User: What are the two sequences?

Reply: The target is a putative transcriptional regulator from Paenibacillus, possibly just one domain of it: MVSRRLKIHLGNLLDSKDISARELSRRTGVRHVTISKIINGEAIYISIENIEKICIELDIDVNEIMSMIKEDE

The starting binder is an antibody Fv with a heavy and a light chain: VH: EVQLVESGGGLVQPGGSLRLSCAASGFRKFKYLMHWVRQAPGKGLEWVASINTINEQTSYADSVKGRFTISADTSKNTAYLQMNSLRAEDTAVYYCARPEYRKTGSAYRHGMAYWGQGTLVTVSS VL: DIQMTQSPSSLSASVGDRVTITCRASQSISDYLAWYQQKPGSAPSLLIYSASTLQSGVPSRFSGSRSGTDFTLTISSLQPEDFATYYCQQYDRSYISTFGQGTKVEIK

In silico complex, binder last:
Amino acid sequence: MVSRRLKIHLGNLLDSKDISARELSRRTGVRHVTISKIINGEAIYISIENIEKICIELDIDVNEIMSMIKEDE
Amino acid sequence: EVQLVESGGGLVQPGGSLRLSCAASGFRKFKYLMHWVRQAPGKGLEWVASINTINEQTSYADSVKGRFTISADTSKNTAYLQMNSLRAEDTAVYYCARPEYRKTGSAYRHGMAYWGQGTLVTVSS
Amino acid sequence: DIQMTQSPSSLSASVGDRVTITCRASQSISDYLAWYQQKPGSAPSLLIYSASTLQSGVPSRFSGSRSGTDFTLTISSLQPEDFATYYCQQYDRSYISTFGQGTKVEIK
């Protein structure tokens, strides 16, 4: 049986685009603390509204921010 | 200066295996999206495979699915194409390519701005 | 899979002519289409991405447009260095890509 986990990619994505958490906060209106918690893996709840704001501002799909991945060996 | 260099091409018999490498240089970081595109002699371009190392997404053309595996080693700024069960129709120049990254928009949709010079794979008895 | 039908497969034109190359997608791909030029013995080079956005360093005589699922590459005044083969490429939402068959442009 293959175990699947939700993985957050936002930190790696922002790094590859040279966008800081502060810049994303400014561009989306999402608070910097909220973005930082998502990036650091500290968020347990992520609002759909905030995901939409990030995707719309960056013009990307949700699977570039998060996706289910396999955790088998 | 940004460069992509393919290697690992050569002559191989049908049913054989070959591993291609695409080494990227001139980047501070390995960019997360890399493509393989091939061109048979005298023919057009055919997209083969893509890898996104951030979300671990891979995708393959139907013509190579189940036979080819794309992978990457981000610590070496290198992508690989493992080619198994090779057929005569796999004979081609294999290019690696990647997009320009922009602060807005998906890298998938920005075209392939950077290309290597290609490595020839010949599958013949 | 999305199919890209590129036409014509070849054409001959004179320097100064306006040249038009068309790609049709088998289903909607929004503006997720790129155009490439390939000269003999060389890797392709990107001309246009997102249907109509000119890549940096590409001469302004090249332009791209979209009408529904029909995409057009136009060279407004053909130059001798424009002898090449041209390809369209689509990027769908499933992250699968397809090239058109190519159009060889020969200068008379």

Numbering runs sequentially along each chain. All structures and changes in binding here are predicted, not measured.

User: Where does the antibody sit?

Reply: On a largely helical, highly charged surface. Heavy CDR-H1 and CDR-H2 cover the target helix running through His9 to Ser16. Heavy CDR-H3 reaches target Lys17 to Arg27 and the acidic stretch from Asp59 to Glu64, while light CDR-L3 meets target Asn63.

User: Is heavy I54V/R109K with light Y95E predicted to raise binding?

Reply: No, it lowers it. In the starting design, heavy Ile54 rests against target His9 and Asn12, heavy Arg109 pairs with target Asp61, and light Tyr95 hydrogen-bonds to target Asn63. The candidate has no reliable placement, so its contacts are unknown. Valine offers less surface, and glutamate may be repelled by nearby target acids.

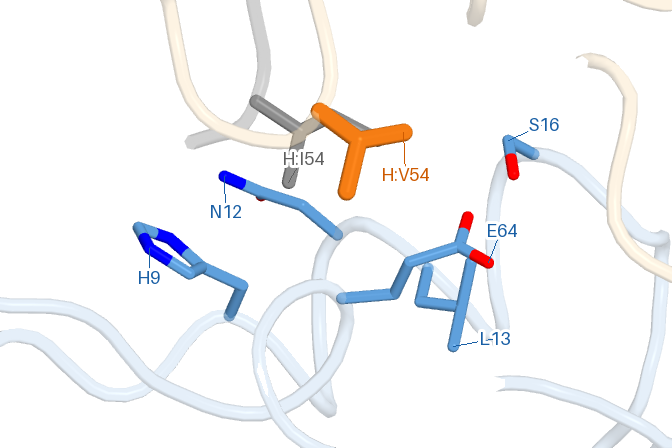
Heavy I54V near target His9, Asn12 and Leu13, with the old side chain gray, the new one orange and target residues blue. Only one of the repeated predictions is pictured each time, with dashes for its possible hydrogen bonds; the text follows the consensus of the predictions, so the two can differ.

User: Would you expect heavy K31Y/I54Q/S106H/R109K to loosen the hold?

Reply: Yes, the predicted hold loosens greatly, with no dependable pose. Heavy Lys31 has no steady contact to lose, but heavy Ser106 hydrogen-bonds to target Glu64 and the Asp59 backbone. Histidine may crowd that spot, while glutamine makes heavy position 54 polar.

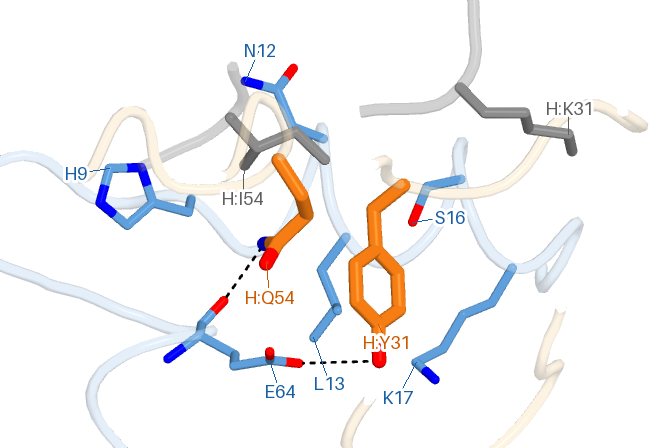
Heavy I54Q/K31Y near target His9, Asn12 and Ser16.

User: Does heavy Y32M/N55Y/K103L/S106R reduce binding?

Reply: Yes, sharply in the prediction, and the docking becomes uncertain. Heavy Tyr32 lies against target Leu13 and Ser16, heavy Asn55 against target His9, and heavy Lys103 forms a salt bridge with target Glu23. Leucine cannot supply that charge, and heavy positions 55 and 106 both gain bulk. Any of these could contribute.

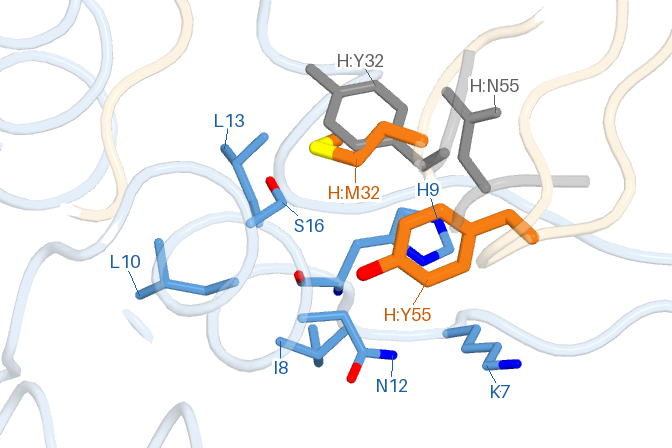
Heavy N55Y/Y32M laid onto the earlier pose, near target His9, Leu13 and Ser16.

User: Say whether heavy K29G/N55R/Q57E/K103R raises binding.

Reply: It doesn't; predicted binding is about flat. Heavy Gly29 gives up lysine's salt bridge to target Asp15, and heavy Glu57 loses a faint touch on target Asn63. Heavy Arg55 keeps asparagine's contacts and adds a hydrogen bond to target Ser67. Heavy Arg103 still pairs with target Glu23 and adds a bond to the Lys17 backbone, but sits near the like-charged target Arg27. Gains and losses may cancel, and the starting design remains the current lead.

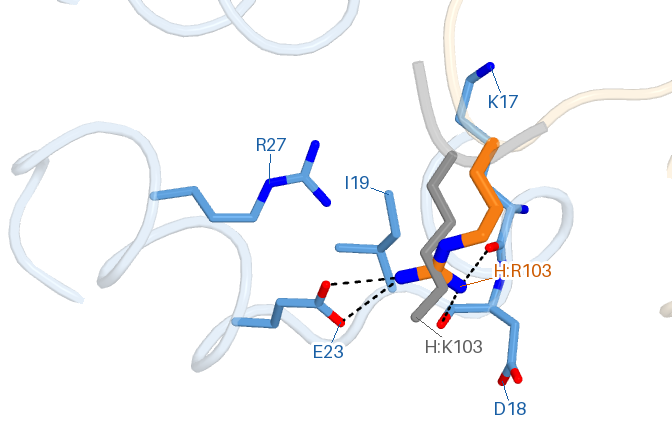
Heavy K103R near target Lys17, Asp18, Glu23 and Arg27.

User: Would heavy R102E/S106F/R109H loosen the hold?

Reply: Yes, by a wide predicted margin, leaving no trustworthy pose. Heavy Arg102 bonds to target Lys17 through its backbone, which glutamate could also do. But CDR-H3 loses positive charge beside an acidic patch, including the partner for target Asp61, and phenylalanine may not fit where serine sits.

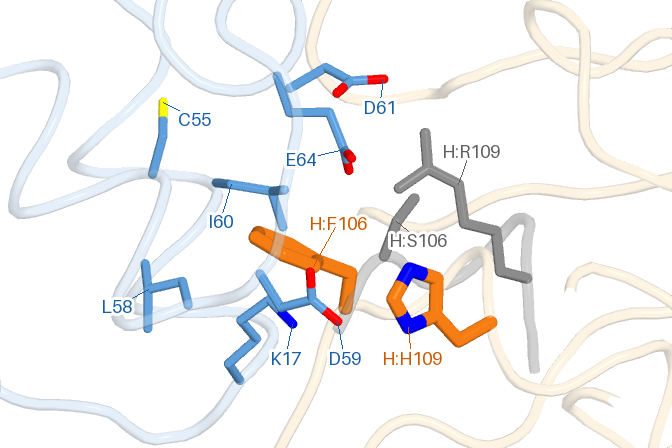
Heavy S106F/R109H laid onto the earlier pose, near target Asp59, Asp61 and Glu64.

User: Does heavy K31L/R102L/T104S/G105K reduce binding?

Reply: No, predicted binding roughly holds. Heavy Leu31, like lysine, makes no steady contact, and heavy Leu102 keeps the backbone bond to target Lys17. Heavy Ser104 only brushes target Arg27, where threonine made a hydrogen bond. Heavy Lys105 retains glycine's bond to target Lys17 but loses the one to Leu58. Heavy Lys103 and Ser106 also lose bonds, perhaps offset by heavy Asn52 reaching target Glu64. These swaps are not kept.

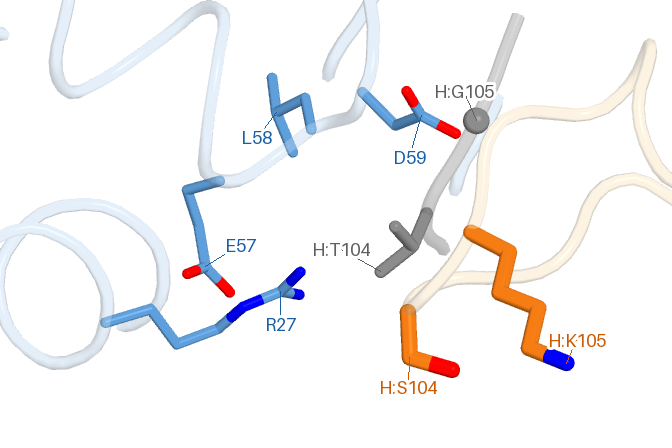
Heavy G105K/T104S near target Arg27, Leu58 and Asp59.

User: Does heavy I54K/T104S/G105A/S106T raise binding?

Reply: No, predicted binding falls steeply, and no pose is convincing. Lysine puts a charge where heavy Ile54 lies against the target helix. The other swaps are modest, but together they may distort the CDR-H3 tip that bonds to target Leu58 and Asp59.

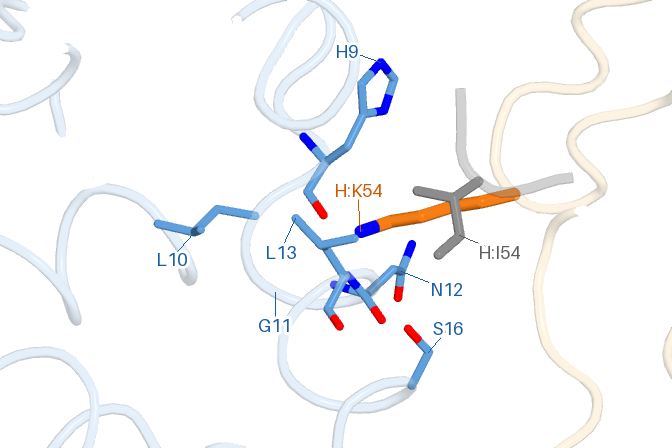
Heavy I54K laid onto the earlier pose, near target His9, Asn12 and Leu13.

User: Would you expect heavy N55Y/E56G/R102E/K103Y to loosen the hold?

Reply: Yes, the modelled hold is far weaker and the placement unresolved. Glycine removes the side chain with which heavy Glu56 touches target Ile69, and tyrosine may crowd target His9. CDR-H3 also becomes less positive and can no longer form its salt bridge with target Glu23.

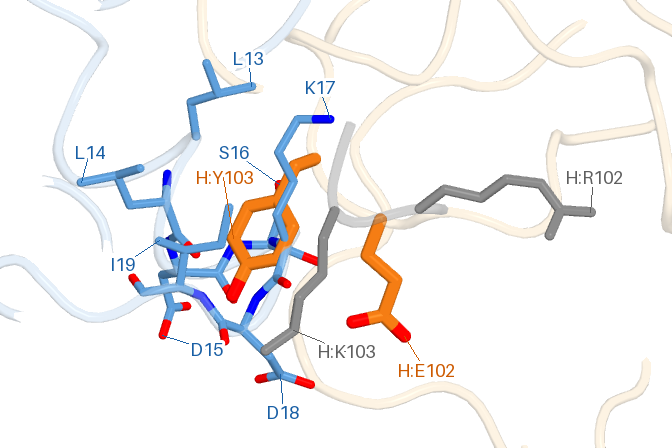
Heavy K103Y/R102E laid onto the earlier pose, near target Ser16, Lys17 and Asp18.

User: Does heavy N55L/G105H with light R93H reduce binding?

Reply: Yes, the prediction is weaker, without a settled pose. Leucine cannot make heavy Asn55's side-chain bond to the target Asn63 backbone. Histidine may disturb heavy Gly105's backbone bonds, and light Arg93, which grazes target Asp61, gives way to a mostly neutral residue. Their effects cannot be separated.

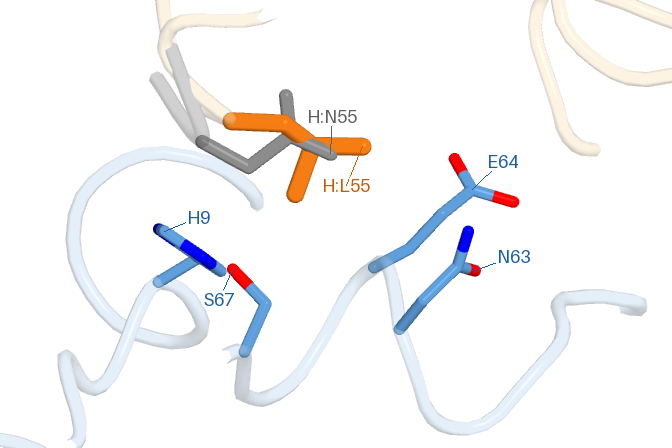
Heavy N55L near target His9, Asn63 and Glu64.

User: Say whether heavy I54W/G105Y/S106Y with light Y95R raises binding.

Reply: It doesn't; predicted binding drops heavily, and the antibody finds no clear position. Large rings replace heavy Ile54 beside target His9 and the small CDR-H3 residues beside target Leu58 and Asp59, so crowding is plausible. The light chain also loses the tyrosine that lies against target Asn63.

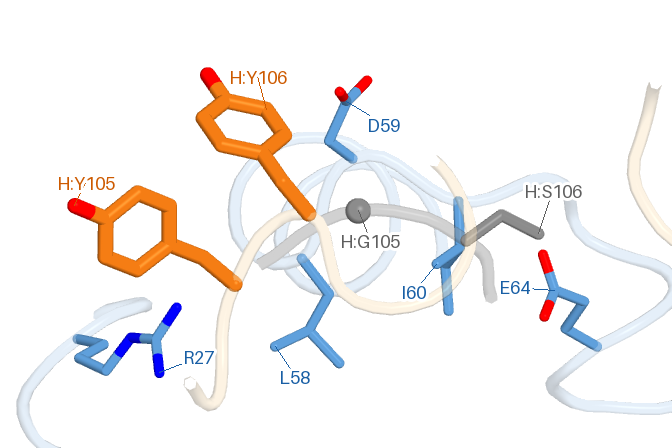
Heavy S106Y/G105Y laid onto the earlier pose, near target Leu58, Asp59 and Glu64.

User: Would heavy K31L/N55I/K103R loosen the hold?

Reply: No, it is predicted to tighten it, and this candidate becomes the current lead. Heavy Leu31 has no steady contact. Heavy Ile55 stays against target His9 but gives up the bond to Asn63. Heavy Arg103 keeps the target Glu23 salt bridge and bonds to the backbones of Lys17 and Asp18, though it is close to Arg27. Heavy Thr104 and Ser106 lose their bonds to target Arg27 and Asp59.

The contacts don't readily explain the gain. Nonpolar isoleucine may suit the face of target His9, but no candidate isolates that swap.

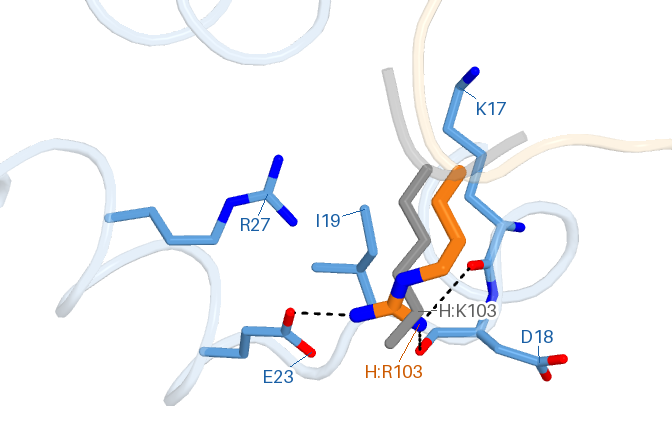
Heavy K103R near target Lys17, Asp18, Glu23 and Arg27.

User: Does heavy L33A/S106P with light R93Y reduce binding?

Reply: Yes, it is predicted to fall below the current lead. Heavy position 33 has no steady contact either way. Heavy Pro106 only skims target Glu64, losing serine's hydrogen bond. Light Arg93 forms a salt bridge with target Asp61 in the current lead, whereas tyrosine merely brushes Asn63. Heavy Tyr32 also loses target Leu13 and Glu64. Weaker engagement of the acidic patch is a plausible cause.

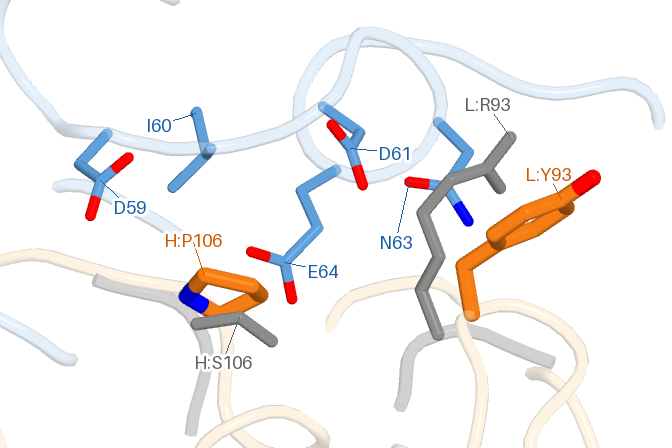
Heavy S106P and light R93Y near target Asp59, Asp61, Asn63 and Glu64.

User: Does heavy R103H/R109H with light R93Y raise binding?

Reply: No, computed binding goes down and the pose shifts. Heavy His103 bonds to the target Lys17 backbone but loses Glu23. Heavy His109 drops arginine's salt bridge, which in the current lead is to target Asp59. Light Tyr93 lies along target Asp59 to Asp61 and hydrogen-bonds to Asp59, but these neutral contacts apparently cannot replace the charge pairs.

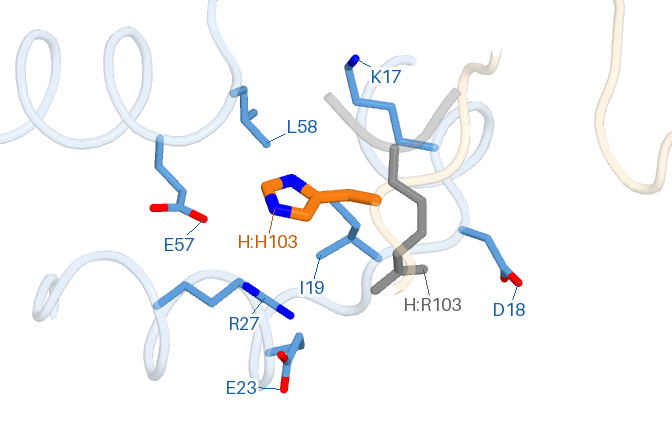
Heavy R103H near target Lys17, Asp18, Glu23 and Arg27.

User: Would you expect heavy R28V/E56Q/R102S to loosen the hold?

Reply: Yes, the predicted loss is large, with no credible pose. In the current lead, heavy Arg28 pairs with target Asp18 and heavy Glu56 with target Lys7. Neither valine nor glutamine can form a salt bridge. Since leucine was tolerated at heavy 102 in an earlier candidate, those lost charges seem the likelier cause.

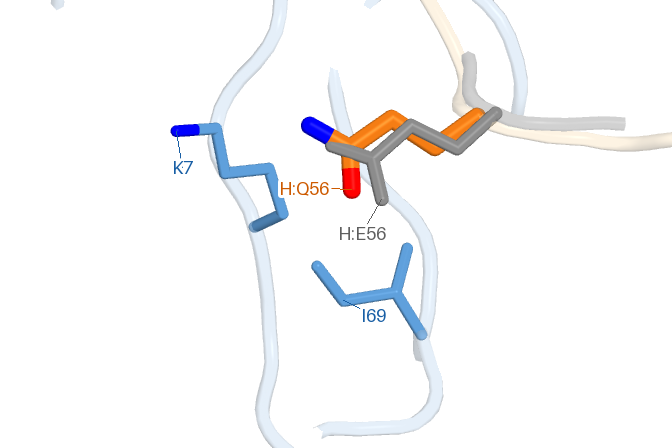
Heavy E56Q near target Lys7 and Ile69.

User: Does heavy Y32V/T58K/Y101N/S106A reduce binding?

Reply: No, predicted binding increases, making this the current lead. Heavy Val32 gives up tyrosine's contacts with target Leu13 and Glu64 and only grazes Ser16. Heavy Lys58 has no steady contact, and heavy Asn101, like tyrosine, just brushes target Ser16. Heavy Ala106 nestles against target Glu64 in place of serine's hydrogen bond.

Meanwhile, heavy Phe30, Ile54 and Arg109 settle against target Ser16, Leu13 and Asp59 respectively, though light Tyr95 loses its bond to target Asn63. Smaller side chains may allow a closer fit, but no single swap can take the credit.

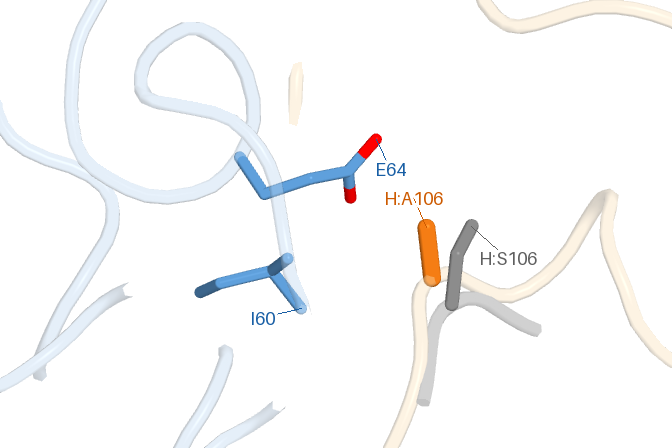
Heavy S106A near target Ile60 and Glu64.

User: Say whether heavy K29Y/G105F with light Y95D raises binding.

Reply: It doesn't; predicted binding is far lower, and the pose is uncertain. Tyrosine cannot keep heavy Lys29's salt bridges to target Asp15 and Asp18. Phenylalanine may obstruct heavy Gly105's bond to target Leu58. Aspartate risks repelling target Glu64, to which light Tyr95 hydrogen-bonds in the current lead.

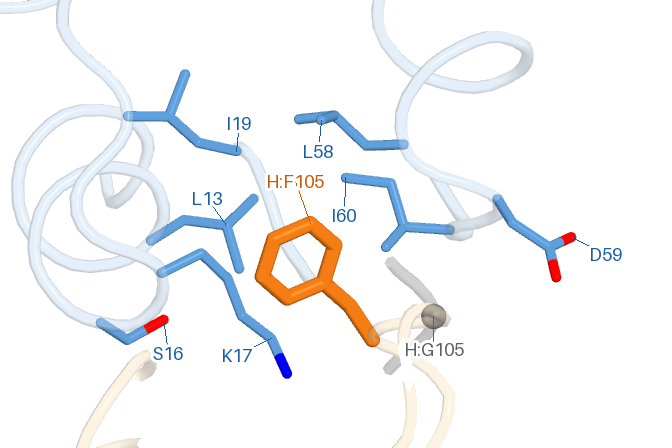
Heavy G105F near target Lys17, Leu58 and Asp59.

User: Which design comes out best?

Reply: The one carrying heavy K31L/N55I/K103R and then heavy Y32V/T58K/Y101N/S106A, with the light chain unchanged. It is predicted to bind far better than the start, although its modelled interface is only moderately confident. Its sequence is: VH: EVQLVESGGGLVQPGGSLRLSCAASGFRKFLVLMHWVRQAPGKGLEWVASINTIIEQKSYADSVKGRFTISADTSKNTAYLQMNSLRAEDTAVYYCARPENRRTGAAYRHGMAYWGQGTLVTVSS VL: DIQMTQSPSSLSASVGDRVTITCRASQSISDYLAWYQQKPGSAPSLLIYSASTLQSGVPSRFSGSRSGTDFTLTISSLQPEDFATYYCQQYDRSYISTFGQGTKVEIK

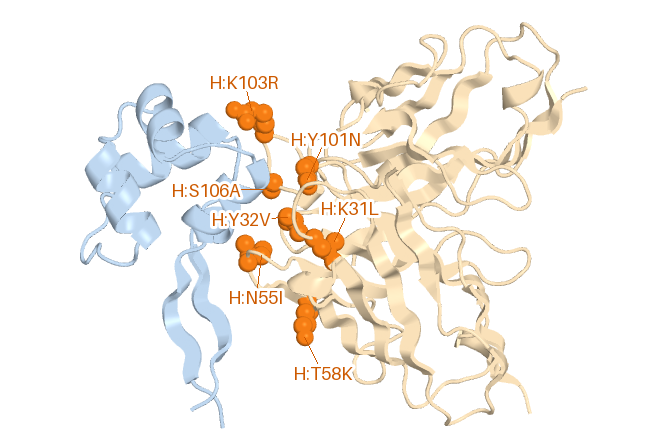
The final complex, with the target pale blue, the binder pale orange and side chains that differ from the start as orange spheres.

User: What does this target want from a binder?

Reply: The predictions favor matched charges around a compact nonpolar patch. Heavy Arg28 and Lys29 meet target Asp18 and Asp15, heavy Arg103 meets target Glu23, heavy Arg109 meets target Asp59, and heavy Glu56 meets target Lys7. Heavy Ile54 and Ile55 cover target His9, with heavy Phe30 against target Asp15 and Ser16.

At the CDR-H3 tip, they favor glycine at heavy 105 and alanine at heavy 106, beside target Leu58 and Glu64. Heavy 102 and 105 bond through their backbones, and one candidate tolerates leucine and lysine there. Light Tyr95 supplies a hydrogen bond to target Glu64.

They disfavor rings at heavy 55, 105 and 106, replacing heavy Ile54, putting a charge at light 95, and removing the positive charge at heavy 103 or 109. Every candidate combines several swaps, so these preferences are inferences from patterns.